Designing a minibinder against human Hikeshi

A loop glutamate, with an aspartate beside it, is the most distinctive residue of this site on the human protein Hikeshi, standing out as a charge among many methionines, prolines and other nonpolar residues. Nothing here was tested at the bench: both the structures and the effects on binding were computed.

The target sequence was: MFGCLVAGRLVQTAAQQVAEDKFVFDLPDYESINHVVVFMLGTIPFPEGMGGSVYFSYPDSNGMPVWQLLGFVTNGKPSAIFKISGLKSGEGSQHPFGAMNIVRTPSVAQIGISVELLDSMAQQTPVGNAAVSSVDSFTQFTQKMLDNFYNFASSFAVSQAQMTPSPSEMFIPANVVLKWYENFQRRLAQNPLFW

The helical minibinder started as: TPYAKAMLLRWRAILYRKRGDLEKAIEKLEEALRLNPKDPYAYLSLGKIYKRKGELEKAKEAFERAIEINPDSPMAWWRLARLYEEEGDTEEALKELEEAYELAPENEEIKKELERLEK

Predicted complex (target, then binder):
Amino acid sequence: MFGCLVAGRLVQTAAQQVAEDKFVFDLPDYESINHVVVFMLGTIPFPEGMGGSVYFSYPDSNGMPVWQLLGFVTNGKPSAIFKISGLKSGEGSQHPFGAMNIVRTPSVAQIGISVELLDSMAQQTPVGNAAVSSVDSFTQFTQKMLDNFYNFASSFAVSQAQMTPSPSEMFIPANVVLKWYENFQRRLAQNPLFW
Amino acid sequence: TPYAKAMLLRWRAILYRKRGDLEKAIEKLEEALRLNPKDPYAYLSLGKIYKRKGELEKAKEAFERAIEINPDSPMAWWRLARLYEEEGDTEEALKELEEAYELAPENEEIKKELERLEK
């Protein structure tokens, strides 16, 4: 469904589902993190007219969670890079995650994804410093991230005999990742703004 | 896979529910449950829809089924507590709300509701 990537860490692809329409990734040692990439895995698109609002949550000085709207992912924009280094003491945003936090530790932040109507998302305003907007820097970062993602995902390829899937788990064949990587890399080289 | 299809159906039901088409939402959730009968989030959605329709016994059954499948979900316990409160059964509402609080003690909404009912 969703993925969450921090530079220098293993990509997370198993979001914790905390409601019918809400998903969470834990970010341990969040104070060392400057940027987070949130993306759709591509196997399950949003229904037409829906998208994902992306939130960042960290504990404040009183240990209470503070949630901030980072931005959005949609079928038309299935990945986004968010800068979080400046958000660790910021003002909270209105958010839908109130009753859904199951596990908290003081050193762990969270990325929350709430599936919502596009019309409702259009009324929301992300915190002003979260988006990364440089095209040249974004293209270079994206290319390096795609290389890293491909190498990482390929290291988890398993034989059929090693698989013990649960009903809720999904798996990506390694050759699908390679095909996607090659196609994306070719398109990015032809048009850095095709995305 | 049948689980991926069930999830898409559940997403579709959320769309219908938010747009007020509760009958289509139920239809999609029932279809999703035929593909994945132990989906606690489908039952959670059904419970919310039945509550909006005023069918409170069906709402309770749905939330109880969600709890049976995933007792570690504070949302299902919280929703059930609210139903008991609306029926005037404060004692049972407190019981269910205490379970939600134990699962999510940092949730201010649950904490405030628990404190209110204990007065």
């Amino acid at each position: 469904m969703f993925g969450c990537l921090v530079a220098g860490r293993l990509v997370q692809t198993a979001a914790q589902q905390v409601a019918e329409d809400k998903f969470v990734f834990d970010l341990p040692d969040y104070e060392s993190i400057n940027h987070v990439v949130v993306f759709m895995l591509g196997t399950i698109p949003f229904p037409e007219g829906m998208g994902g609002s992306v939130y960042f949550s960290y504990p404040d000085s009183n240990g209470m969670p503070v949630w901030q709207l980072l931005g959005f992912v949609t079928n038309g924009k299935p990945s986004a890079i968010f800068k979080i280094s400046g958000l660790k003491s910021g003002e909270g945003s209105q958010h839908p995650f109130g009753a859904m936090n199951i596990v908290r530790t003081p050193s762990v932040a969270q990325i929350g994804i709430s599936v919502e109507l596009l019309d409702s998302m259009a009324q929301q305003t992300p915190v002003g410093n979260a988006a990364v907007s440089s095209v040249d820097s974004f293209t270079q970062f994206t290319q390096k991230m795609l290389d890293n993602f491909y190498n990482f995902a390929s290291s988890f390829a398993v034989s059929q005999a090693q698989m013990t899937p649960s009903p809720s788990e999904m798996f990506i064949p390694a050759n699908v990742v390679l095909k996607w990587y090659e196609n994306f890399q070719r398109r990015l080289a032809q048009n850095p703004l095709f995305w | 896979t049948p689980y991926a299809k069930a999830m898409l159906l559940r997403w579709r039901a959320i769309l219908y529910r938010k747009r007020g088409d509760l009958e289509k939402a139920i239809e999609k959730l029932e279809e999703a449950l035929r593909l994945n009968p132990k989906d606690p989030y489908a039952y959670l959605s059904l419970g919310k829809i039945y509550k909006r329709k005023g069918e409170l016994e069906k709402a309770k059954e749905a939330f109880e089924r969600a709890i049976e499948i995933n007792p570690d979900s504070p949302m299902a316990w919280w929703r059930l507590a609210r139903l008991y409160e609306e029926e005037g059964d404060t004692e049972e509402a407190l019981k269910e709300l205490e379970e939600a609080y134990e699962l999510a003690p940092e949730n201010e909404e649950i904490k405030k509701e628990l404190e209110r009912l204990e007065k």

Each candidate was made from the best design so far, called the template, and compared with it. All mutations were in the binder.

1. The first candidate carried I14→Y, K18→I, L44→K, N107→V and E108→V. The starting design could not be placed reliably on the target, so the old residues had no assignable contacts. The model expected binding to stay equally poor. The candidate found no settled position either, leaving nothing to interpret, and the template was kept.

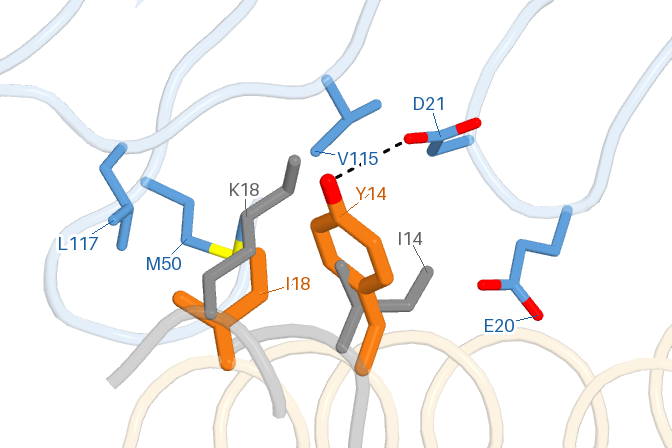
I14→Y and K18→I are shown with target E20, D21, M50, V115 and L117, with old side chains in gray, new ones in orange and target residues in blue. These views use one predicted model apiece and draw its polar contacts as dashes; a bond that most other predictions lack is treated as absent in the text.

2. W11→M, Y41→K, L44→N, D72→A and E106→Q also replaced residues with no known partners. Introducing them left the predicted affinity as poor as before. The binder's placement remained uncertain, and the starting design stayed the template.

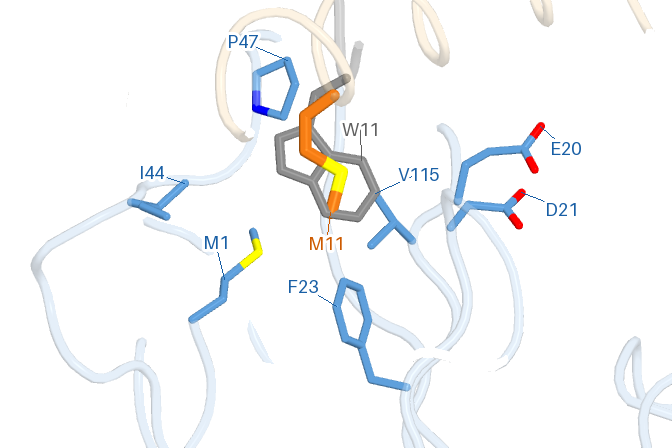
W11→M is shown with target M1, E20, D21, F23, I44, P47 and V115.

3. A4→V, K5→R and L8→M in helix 1 came with M75→L and W78→Y in helix 5, again at positions without defined contacts. For this variant, the predicted affinity improved greatly, and it became the template. The binder now had a defined position: V4 rested on target I44, M8 grazed the same residue, and R5 had no lasting partner. L75 lay against target A19 and M100, and Y78 against target A99. Nonpolar contact on separate patches probably helped fix the orientation, though this candidate alone could not show which mutations mattered.

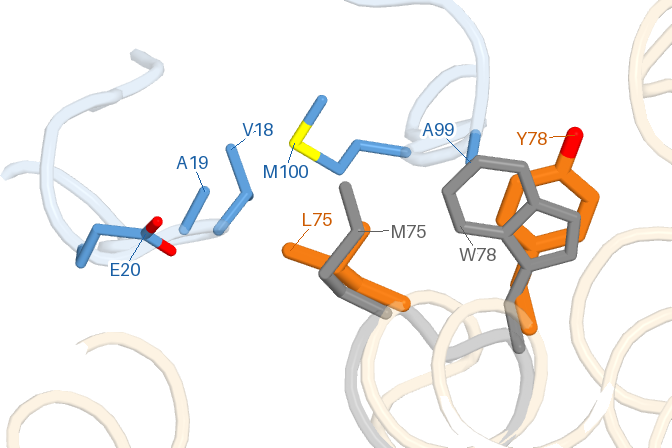
M75→L and W78→Y are shown with target V18, A19, E20, A99 and M100.

4. V4→I and M7→F enlarged residues that both touched target I44, with M7 also touching target M1. The sequence containing them was predicted to bind about as tightly as the template, which was retained. I4 stayed on target I44, F7 added target F23 to the earlier contacts, and binder W11 reached target P45. The patch apparently had room for larger side chains without rewarding them.

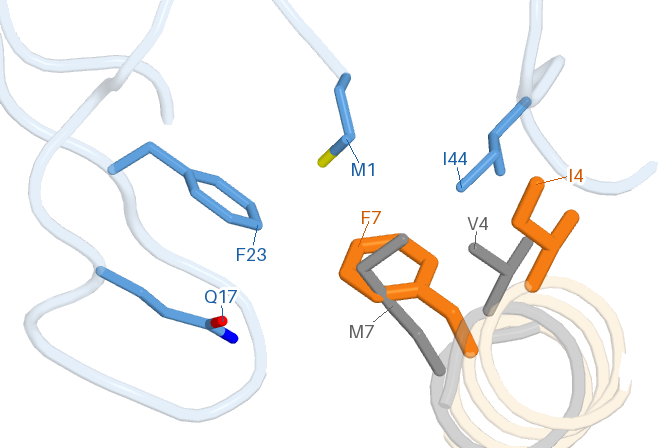
M7→F and V4→I are shown with target M1, Q17, F23 and I44.

5. V4→A, R5→K and M8→L restored the original helix 1. V4 had sat on target I44, M8 had brushed it, and R5 had been free of steady contact. Relative to the template, the modelled interaction was slightly weaker, so the reversions were dropped. A4 and L8 both met target I44 while K5 stayed clear, suggesting a subtle difference in fit. Because this candidate differed from the start only by M75→L and W78→Y, that pair seemed to supply most of the earlier gain.

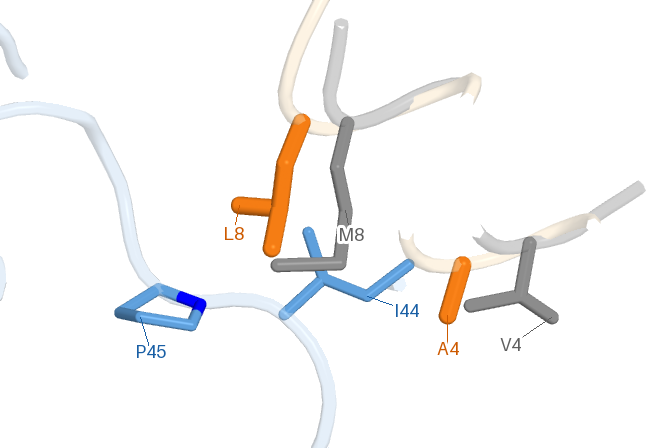
V4→A and M8→L are shown with target I44 and P45.

6. S73→T, A104→D and E106→Y altered binder loops, where of the three only E106 had reached the target, lightly, at M64 and V103. The combination was predicted to be unfavorable and was set aside. Y106 leaned on target M64, D104 skimmed target A99, M100 and N101, and T73 had no partner. Binder R17 gained a salt bridge to target E20, but L75 lost target A19 and M100, and Y78 lost target A99. Unseating helix 5 probably cost more than the new contacts returned.

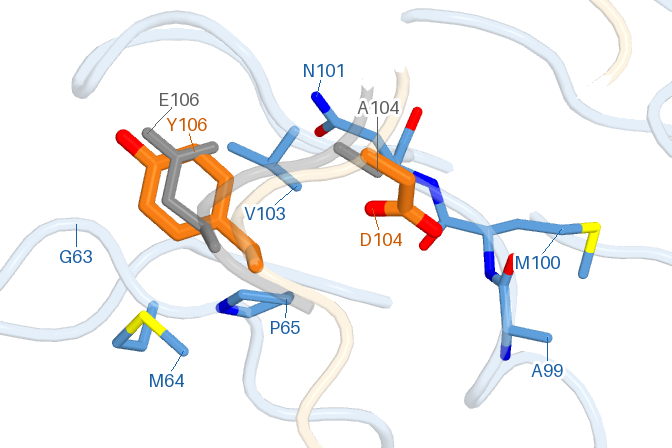
E106→Y and A104→D are shown with target G63, M64, P65, A99, M100, N101 and V103.

7. A6→V, R10→L and S45→N came next. A6 had made no regular contact, R10 had grazed target Q17 and E20, and S45 had grazed target E20. The model expected binding to hold about level, and the template stood. V6 and L10 stayed off the target, while N45 still brushed its E20. Binder Y3 gained target M1, and binder M7 gained target F23. Target E20 acquired a salt bridge from binder R17 but lost one from R79, and binder E109 lost its hydrogen bond to the target A99 backbone. Gains and losses may have cancelled.

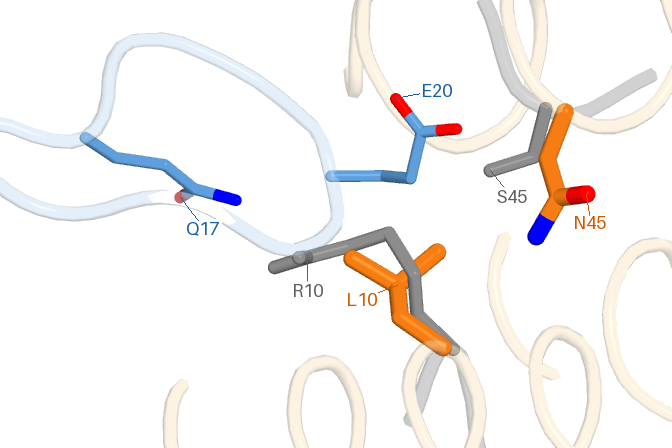
R10→L and S45→N are shown with target Q17 and E20.

8. M8→F and L15→M changed helix 1, where M8 had lightly touched target I44 and L15 had rested on target M50. Introducing them increased the predicted affinity, and both entered the template. F8 still only skimmed target I44, whereas M15 spanned target P47 and M50. Binder R17 formed a salt bridge with target E20 and R19 met target L117, although L75 lost target M100. The longer, more flexible methionine may have suited this nonpolar surface, but the pair's effects could not be separated here.

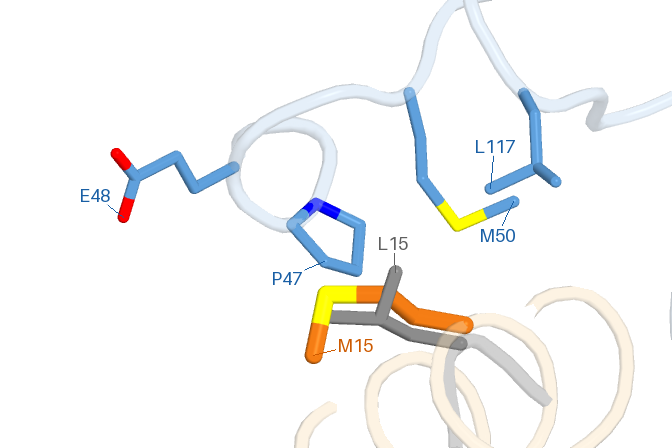
L15→M is shown with target P47, E48, M50 and L117.

9. M15→L replaced the side chain lying on target P47 and M50, and E99→K reversed a charge with no steady target partner. For this variant, the computed affinity declined sharply, and the template was unchanged. L15 touched target M50 and L117, and K99 stayed clear. Nonpolar contacts appeared at binder F8, I14 and P74, but W11 lost target F2, and both R17 and K18 lost their salt bridges to target D21. Those losses may explain the drop better than anything at the mutated positions.

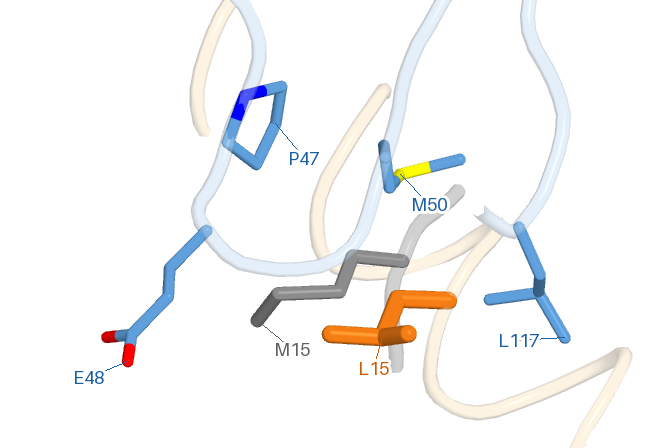
M15→L is shown with target P47, E48, M50 and L117.

10. V4→Y was combined with N107→I and E109→Q. V4 had touched target I44, N107 had hydrogen-bonded to the target G98 backbone, and E109 had lain on that glycine while bonding to the target A99 backbone. This sequence was predicted to bind more loosely and was not kept. Y4 met target I44 and E169, Q109 kept the backbone bond, and I107 traded its bond for contact with target A99 and I102. Despite gains at binder T1 and F8, M15 lost target P47, R17 lost target D21, and K18 lost target M50. An isoleucine side chain cannot hydrogen-bond, which plausibly contributed.

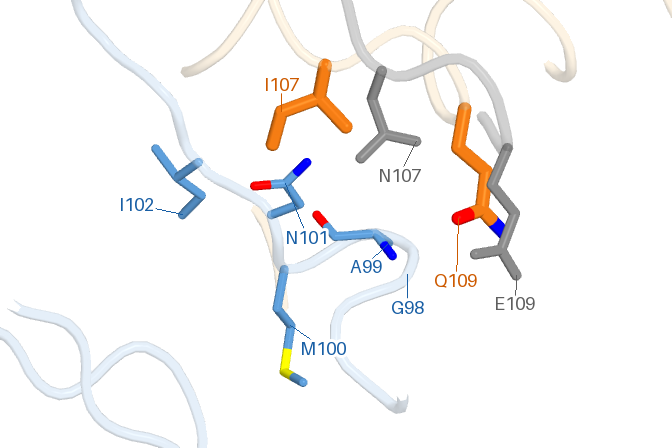
N107→I and E109→Q are shown with target G98, A99, M100, N101 and I102.

11. Y3→R and E55→K, at positions without stable target contact, accompanied M15→L at the residue covering target P47 and M50. Relative to the template, they made the modelled interaction weaker and were discarded. R3 and K55 found no partners, and L15 kept only target M50. Binder T1 and F8 gained contacts, but R17 lost its salt bridges to target E20 and D21, and K18 lost its own to D21. A poorer hold on the acidic loop was again a likely cause.

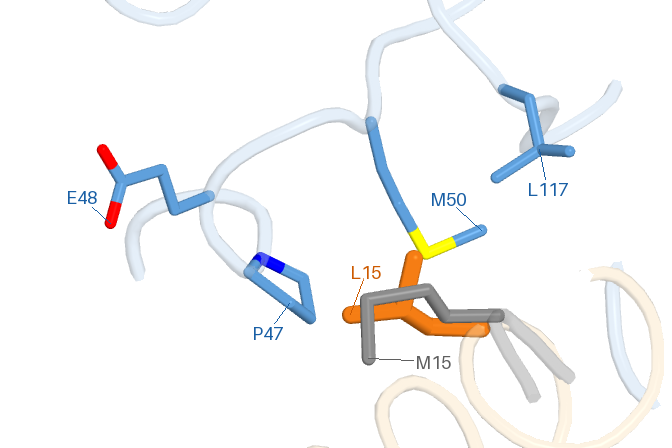
M15→L is shown beside target P47, E48, M50 and L117.

12. Y3→R, F8→M, K95→E and E99→K were made together. Of the old residues, only F8 had reached the target, with a glancing touch on I44. The set was predicted to be slightly favorable and gave the new template. M8 settled against target I44 and binder L75 regained target M100, while R3, E95 and K99 made no steady contact. Snugger packing may account for the small gain. Y3→R and E99→K were evidently tolerable in this setting.

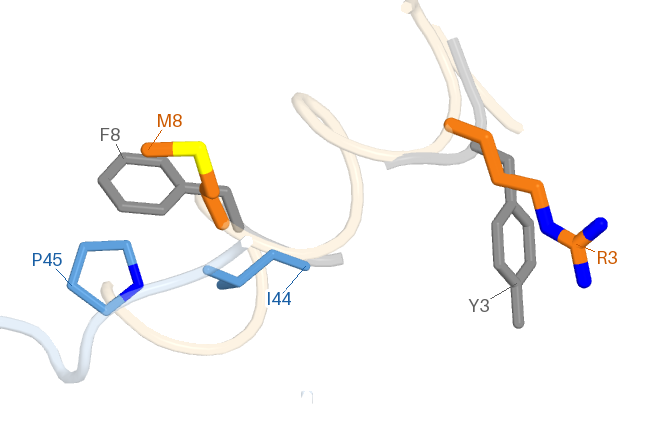
F8→M and Y3→R are shown with target I44 and P45.

13. M15→L was then made alone, at the methionine resting on target P47 and M50. The model expected binding to fall, and the template kept M15. Leucine touched the same target residues, so the local contacts did not explain the result. Farther off, binder I14 moved from target E20 to M50, Y78 moved from target A99 to M100, P74 gained target V103, and R19 lost its hydrogen bond to the target E48 backbone. The mutation may have shifted how the whole binder sat.

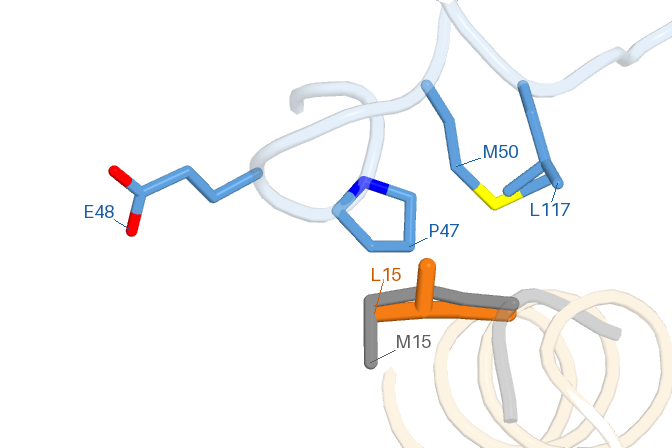
M15→L is shown among target P47, E48, M50 and L117.

14. W11→F changed a residue surrounded by target M1, F2, F23, F46, P47 and V115. Introducing it decreased the predicted affinity, so W11 stayed. F11 picked up target I44 but no longer reached target F2 or F46. Binder V4 and E106 gained contacts, while M7 lost target M1, R17 lost target D21, and R19 lost the target E48 backbone. The smaller ring probably could not fill this aromatic pocket as tryptophan's fused rings did.

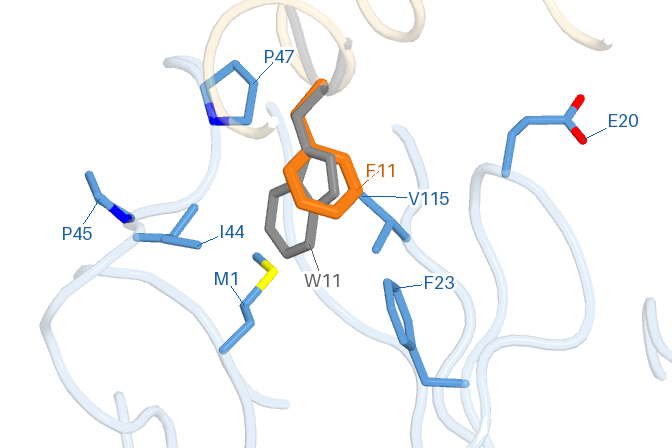
W11→F is shown with target M1, E20, F23, I44, P45, P47 and V115.

15. R10→M was paired with M15→L. R10 had brushed target Q17 and E20, and M15 had lain across target P47 and M50. For this variant, the predicted affinity improved slightly, and it became the template. M10 only grazed target E20, and L15 sat on target M50. Binder W11 gained target P45 and Y41 gained target V18, while R19 let go of target E48 and L117. Since M15→L alone had been unfavorable on the same template, R10→M appeared to more than offset it. Its own faint contact did not explain why, so the effect may have been indirect.

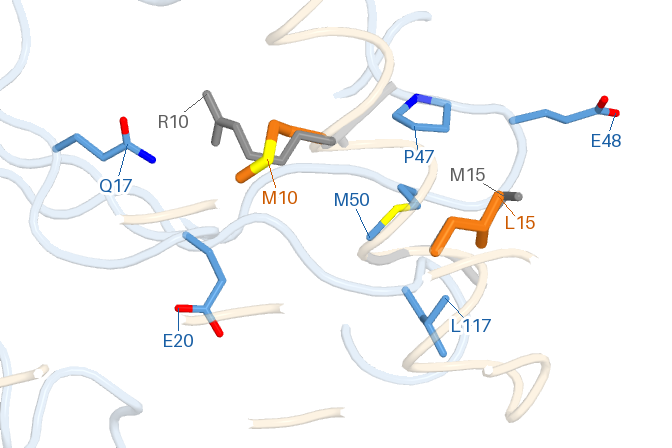
M15→L and R10→M are shown with target Q17, E20, P47, E48, M50 and L117.

16. L15→D, D72→T and P74→V replaced a leucine on target M50, an aspartate just reaching target N101, and a proline resting on that asparagine. The combination was predicted to be unfavorable and was not adopted. D15 stayed against target M50, T72 had no stable contact, and V74 met target I102. Binder R12, K18 and R19 gained partners, but W11 lost target V115, I14 lost target E20, and Y41 lost target V18. Pressing a carboxylate against a nonpolar side chain was probably costly, although the other mutations may have contributed.

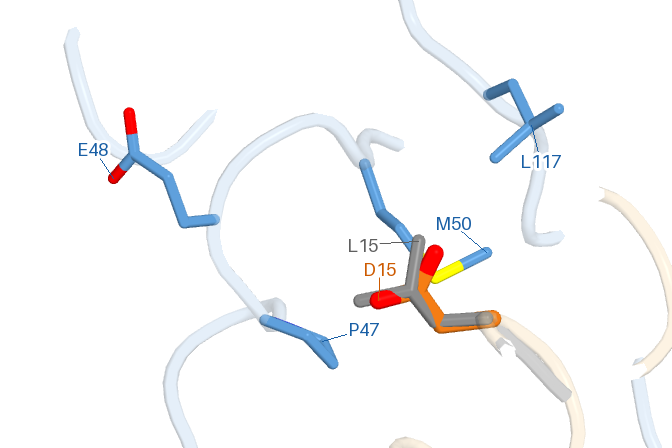
L15→D is shown with target P47, E48, M50 and L117.

The best design overall was candidate 15, which differed from the start by Y3→R, A4→V, K5→R, L8→M, R10→M, M75→L, W78→Y, K95→E and E99→K. It was predicted to bind far better than the starting design, with moderate confidence in its interface.

Its sequence was: TPRVRAMMLMWRAILYRKRGDLEKAIEKLEEALRLNPKDPYAYLSLGKIYKRKGELEKAKEAFERAIEINPDSPLAWYRLARLYEEEGDTEEALEELEKAYELAPENEEIKKELERLEK

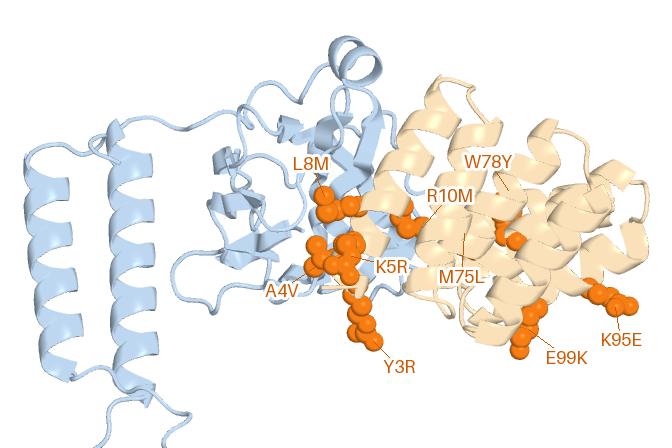
The whole final complex is shown with the target in pale blue, the binder in pale orange and the side chains that differ from the start as orange spheres.

The predictions favored a binder with tryptophan at position 11, filling the pocket formed by target F2, F23, I44 to P47 and V115. Beside it, nonpolar V4, M7 and M8 covered target I44, where extra bulk brought no clear benefit. Position 15 suited a nonpolar side chain on target M50: methionine beat leucine when position 10 was arginine, but leucine served alongside M10. On helix 5, L75 and Y78 against target A19 and A99 were, as a pair, linked to the largest predicted gain.

The predictions also favored basic residues facing the acidic loop, with binder R17, K48 and R79 around target E20 and R17 also reaching target D21. Polar side chains at binder Y41, N107 and E109 supplied hydrogen bonds to the target backbone at Q17, G98 and A99, respectively. The clearest thing to avoid was a smaller ring at position 11. On the less certain evidence of combined mutations, the predictions also disfavored a negative charge at position 15, a nonpolar residue at 107, loop changes that lifted helix 5 off the target, and changes that broke the salt bridges to target D21.